The target was a GGDEF-domain diguanylate cyclase from Solirubrobacter, and the sequence used may cover just one domain of the protein. Its binding site combined two helical stretches with neighbouring loops, offering hydrophobic side chains, exposed backbone and some acidic residues.

Target sequence: MNRRFVLPGPDVGRLLLDRLIAEGVRYGRDFALVRISVPLGTADAIAPLLSACLRDADVIVRWEADELLALLPATDRPGAERAAERLRECVDVKIAVGAAHWVGDTAYDLLARAEPKH

Starting nanobody (VHH): QVQLVESGGGLVQAGGSLRLSCAASRRDSSIKSVAWFRQAPGKEREFVAKIIDSDGATTYGDSVKGRFTISRDNAEYLVYLQMDSLKPEDTAVYYCAAFKKLSLEITPEKVDYWGQGTQVTVSS

Every structure here was computed, and every verdict on binding came from a prediction of the interface rather than a measurement. Residues are numbered sequentially along each chain, not by an antibody scheme.

The starting binder made most of its contacts through K101, L102, L104 and K110 in its CDR3 loop, joined by S54 in CDR2. Each new design was made from the best one so far, called the template.

## Design 1: position 102

Swapping L to F at position 102 was predicted to be deleterious. The binder's L102 had rested against target L49 and formed backbone-to-backbone hydrogen bonds with target C90 and D92. With phenylalanine, the binder could not be placed reliably. The larger, rigid ring may have disturbed that backbone pairing, and leucine stayed.

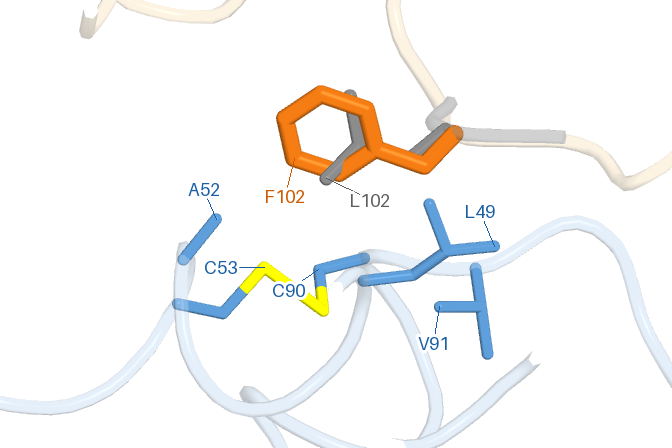
L to F at position 102, with the old side chain in gray, the new one in orange and target L49, A52, C53, C90 and V91 in blue. These views use one predicted model apiece and draw its polar contacts as dashes; the discussion ignores those that don't recur across predictions.

## Design 2: positions 54 and 59

S to D at position 54, together with T to I at position 59, brought a large predicted loss. In CDR2, S54 had hydrogen-bonded to the backbone of target A52, while T59 had no consistent contact. No dependable binding mode emerged. Aspartate normally cannot donate a hydrogen bond as serine does, which might explain the loss, but neither swap was tested alone. Both were dropped.

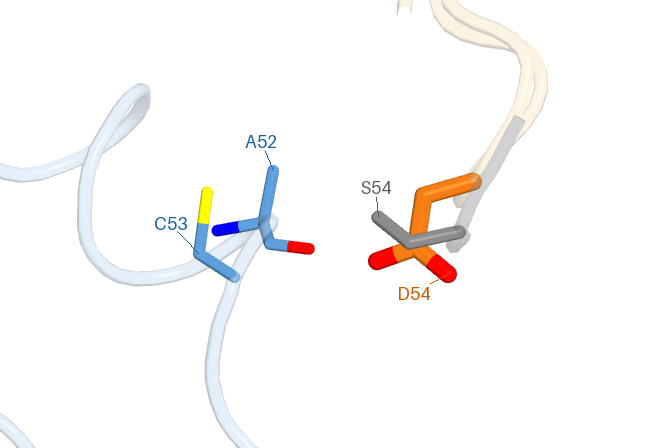
S to D at position 54, beside target A52 and C53.

## Design 3: position 104

L to I at position 104 was predicted to stabilize the complex. Leucine had touched target A45, I46, L49 and V93, and isoleucine kept these contacts except for L49. It is similarly hydrophobic but branches closer to the backbone, so its shape may have suited this patch better. This design became the template.

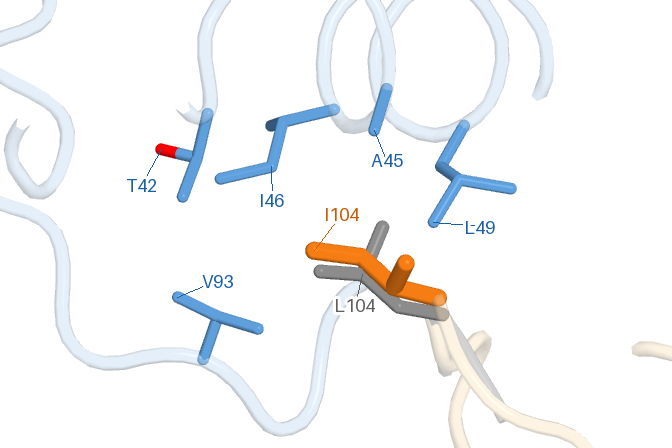
L to I at position 104, among target T42, A45, I46, L49 and V93.

## Design 4: position 101

Changing K to N at position 101 was expected to hurt badly. The binder's K101 had hydrogen-bonded to the backbone of target E89 and lain against V91 and D92. The asparagine variant's placement was uncertain, perhaps because a short polar side chain lacks both lysine's reach and its hydrocarbon stem. The template kept lysine.

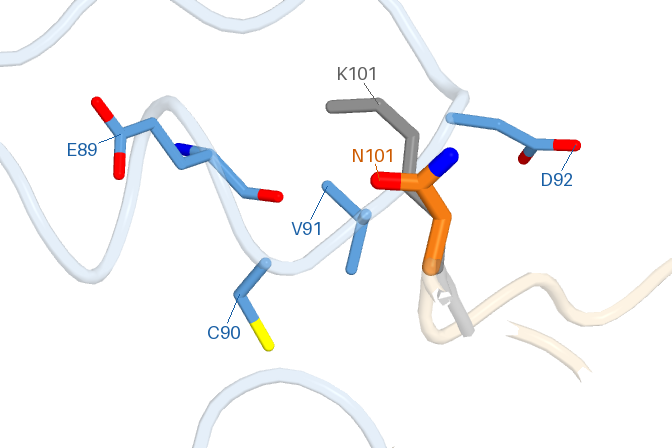
K to N at position 101, laid onto the earlier design's pose beside target E89, C90, V91 and D92.

## Design 5: positions 53 and 106

Two swaps, D to S at position 53 and I to V at position 106, were together predicted to be beneficial. Neither position, in CDR2 and CDR3 respectively, consistently touched the target before or after. The contacts therefore did not explain the gain, and neither swap could be credited alone. Both entered the template.

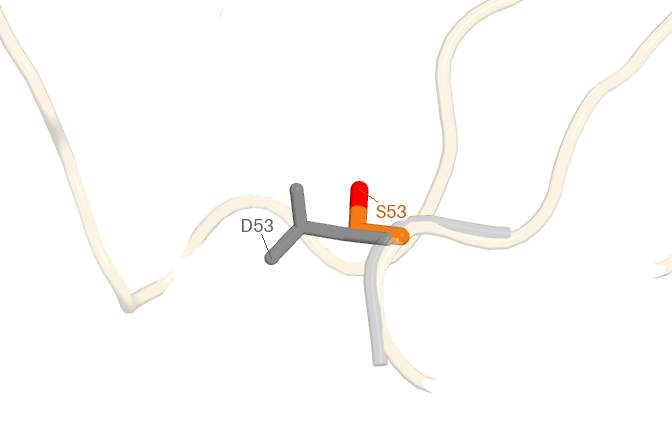
D to S at position 53, with no target residue near enough to draw.

## Design 6: position 55

D to S at position 55 was predicted to be harmful. This CDR2 aspartate had only grazed target R3 and A52, and serine made no lasting contact. Binder I104 also lost a contact with target T42 that it had in the template, suggesting that a change at the rim had shifted how CDR3 sat. D55 was retained.

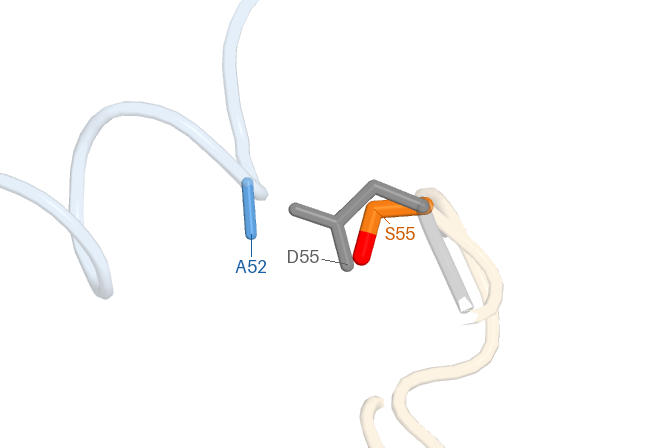
D to S at position 55, near target A52.

## Design 7: position 102

A large predicted loss followed the swap of L to Y at position 102. Leucine's packing against target L49 and backbone bonds to C90 and D92 gave way to an ill-defined complex. As with phenylalanine, an aromatic ring may have been an awkward fit. The template was unchanged.

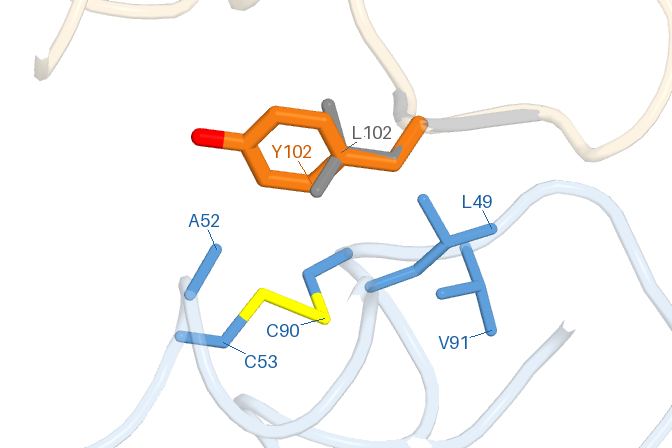
L to Y at position 102, with target L49, A52, C53, C90 and V91.

## Design 8: position 101

K to F at position 101 was predicted to destabilize the complex. Phenylalanine lay against target E89, V91 and D92, but the hydrogen bond to the E89 backbone was gone. Read alongside the asparagine result, this suggested that lysine supplied both packing surface and a far-reaching donor, while the ring supplied only the surface. The swap was discarded.

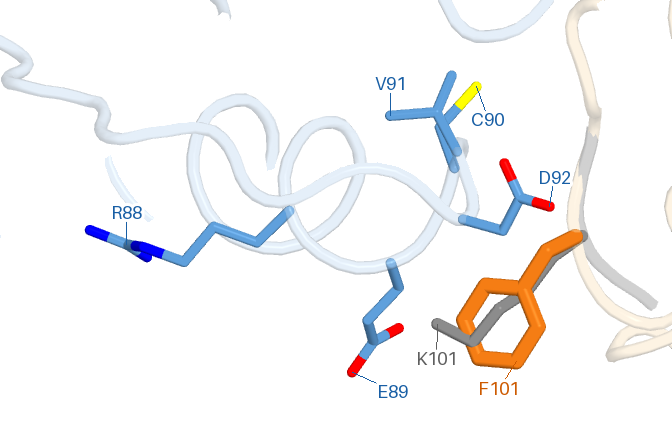
K to F at position 101, alongside target R88, E89, C90, V91 and D92.

## Design 9: position 102

L to Q at position 102 was predicted to be strongly deleterious. Where leucine had met target L49, C90 and D92, the variant gave no trustworthy contacts to compare. Glutamine is close to leucine in size, so its polar amide was a likelier problem than bulk beside the hydrophobic target L49. Leucine remained.

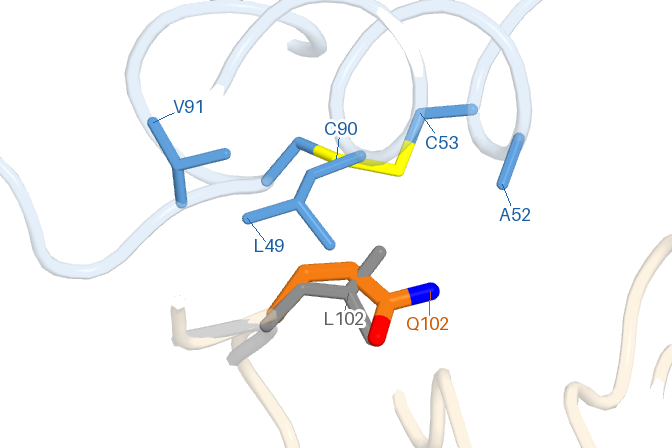
L to Q at position 102, near target L49, A52, C53, C90 and V91.

## Design 10: position 102

Swapping L to R at position 102 was expected to hurt severely. The modelled binder found no convincing position on the target. Arginine would have brought a long, charged side chain to the spot where leucine met target L49, and shielding a charge from water there would probably be costly. It was not carried forward.

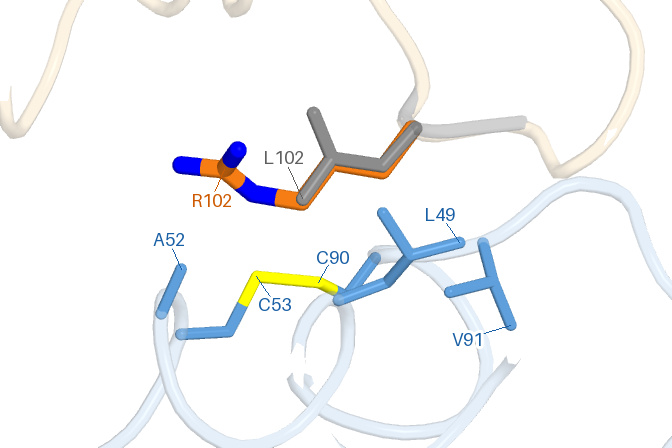
L to R at position 102, beside target L49, A52, C53, C90 and V91.

## Design 11: position 103

S to Y at position 103 produced a predicted loss. In the template, this CDR3 serine hydrogen-bonded to target D92, whereas tyrosine merely leaned on it. Also lost were the hydrogen bond from binder K101 to target E89, the packing of binder I104 against target T42, and the salt bridge from binder K110 to target D92. The bulky ring seemed to have unsettled the surrounding loop, and serine stayed.

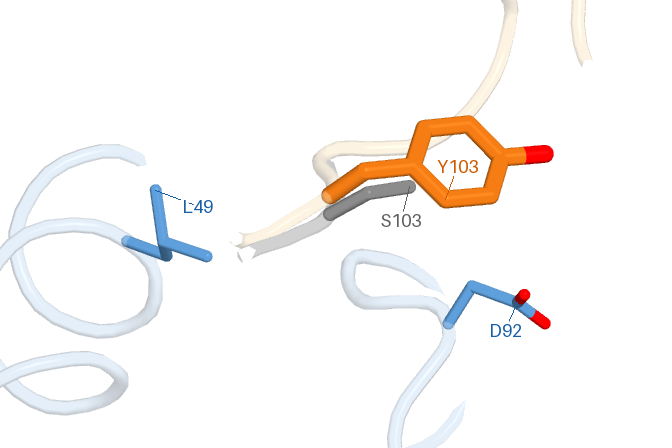
S to Y at position 103, with target L49 and D92.

## Design 12: position 99

F to L at position 99 was predicted to be helpful. Neither side chain made regular contact with the target, so the interface offered no direct explanation. A smaller residue near the base of CDR3 may have let the loop settle more favorably. L99 joined the template.

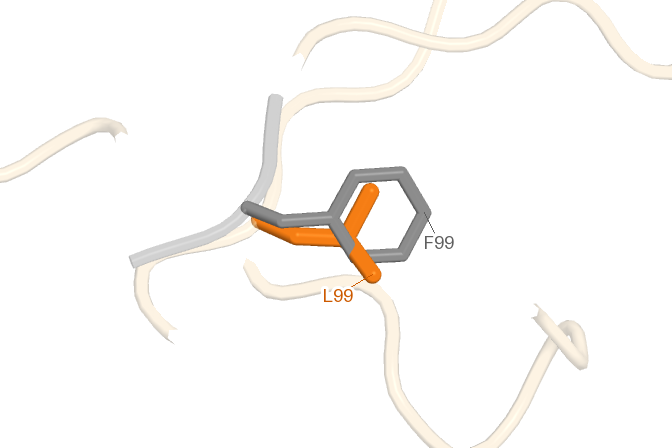
F to L at position 99, with no target residue close enough to show.

## Design 13: position 102

L to Y at position 102, now on the template carrying L99, was again predicted to be very harmful. This time the contacts could be read. Tyrosine kept the backbone bonds to target C90 and D92 and extended the packing from L49 to A52, C53 and C90. However, binder S54 and K101 lost their hydrogen bonds to the backbone of target A52 and E89, respectively. The ring apparently gained contact at its neighbours' expense, and the swap was rejected.

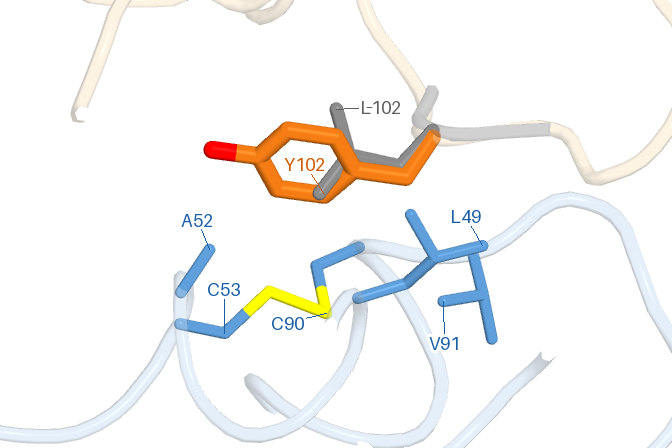
L to Y at position 102, among target L49, A52, C53, C90 and V91.

## Design 14: positions 55 and 103

Combining D to Y at position 55 with S to D at position 103 was predicted to destabilize the complex greatly. Binder D55 had brushed target A52, and binder S103 had hydrogen-bonded to target D92. The variant had no reliable placement. An aspartate facing target D92 could have caused charge repulsion, though the added bulk at position 55 might also have contributed. Neither swap was kept.

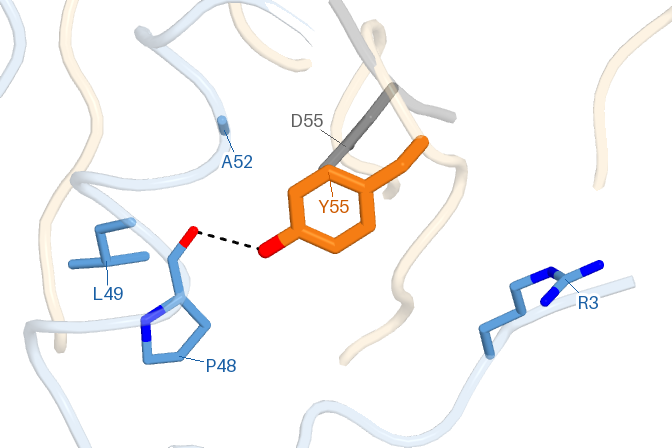
D to Y at position 55, near target R3, P48, L49 and A52.

## Design 15: position 102

L to I at position 102 gave a large predicted loss. Leucine's contacts with target L49, C90 and D92 had no clear counterpart, since the variant's binding mode was unresolved. The two residues are isomers, which pointed to shape: a branch next to the backbone may have spoiled the packing or the backbone pairing. The template kept leucine.

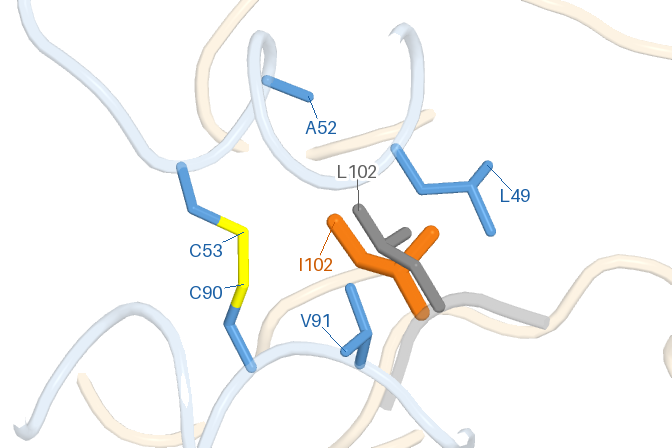
L to I at position 102, with target L49, A52, C53, C90 and V91.

## What the predictions favored

The best overall was design 12, which carried D to S at position 53, F to L at position 99, L to I at position 104 and I to V at position 106. It was a large predicted gain over the start, with moderate confidence in its modelled interface.

Final sequence: QVQLVESGGGLVQAGGSLRLSCAASRRDSSIKSVAWFRQAPGKEREFVAKIISSDGATTYGDSVKGRFTISRDNAEYLVYLQMDSLKPEDTAVYYCAALKKLSIEVTPEKVDYWGQGTQVTVSS

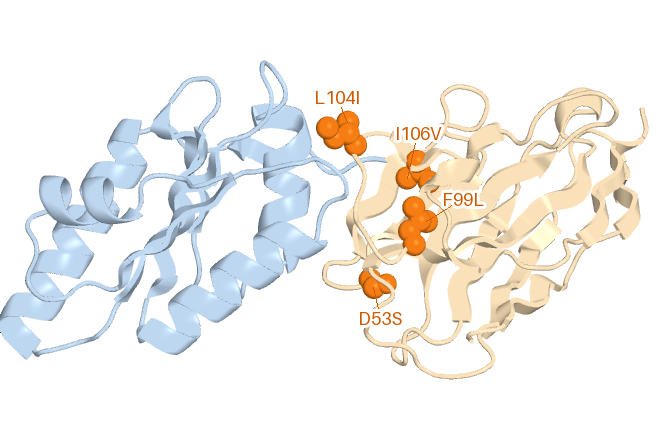
The whole final complex, with the target in pale blue, the binder in pale orange and the side chains that differ from the start as orange spheres.

The predictions favored a binder whose CDR3 paired with the target backbone at C90 and D92, with leucine at position 102 against target L49. Around it they favored a long hydrogen-bond donor, K101, for the backbone of target E89, a small hydroxyl residue, S103, for target D92, and isoleucine at 104 against target T42 and A45. Binder K110 added a salt bridge to target D92, and binder S54 held the backbone of target A52. Some predicted gains also came from positions without direct contacts.

The swaps to avoid were aromatic, polar, charged or beta-branched replacements at binder position 102, asparagine or phenylalanine at 101, tyrosine at 103 and serine at 55. Aspartate at 54 or 103 was also suspect, though each appeared only in a paired swap. Hydrophobicity alone was not enough for this target: the predictions favored isoleucine over leucine at 104, but strongly favored leucine over isoleucine at 102.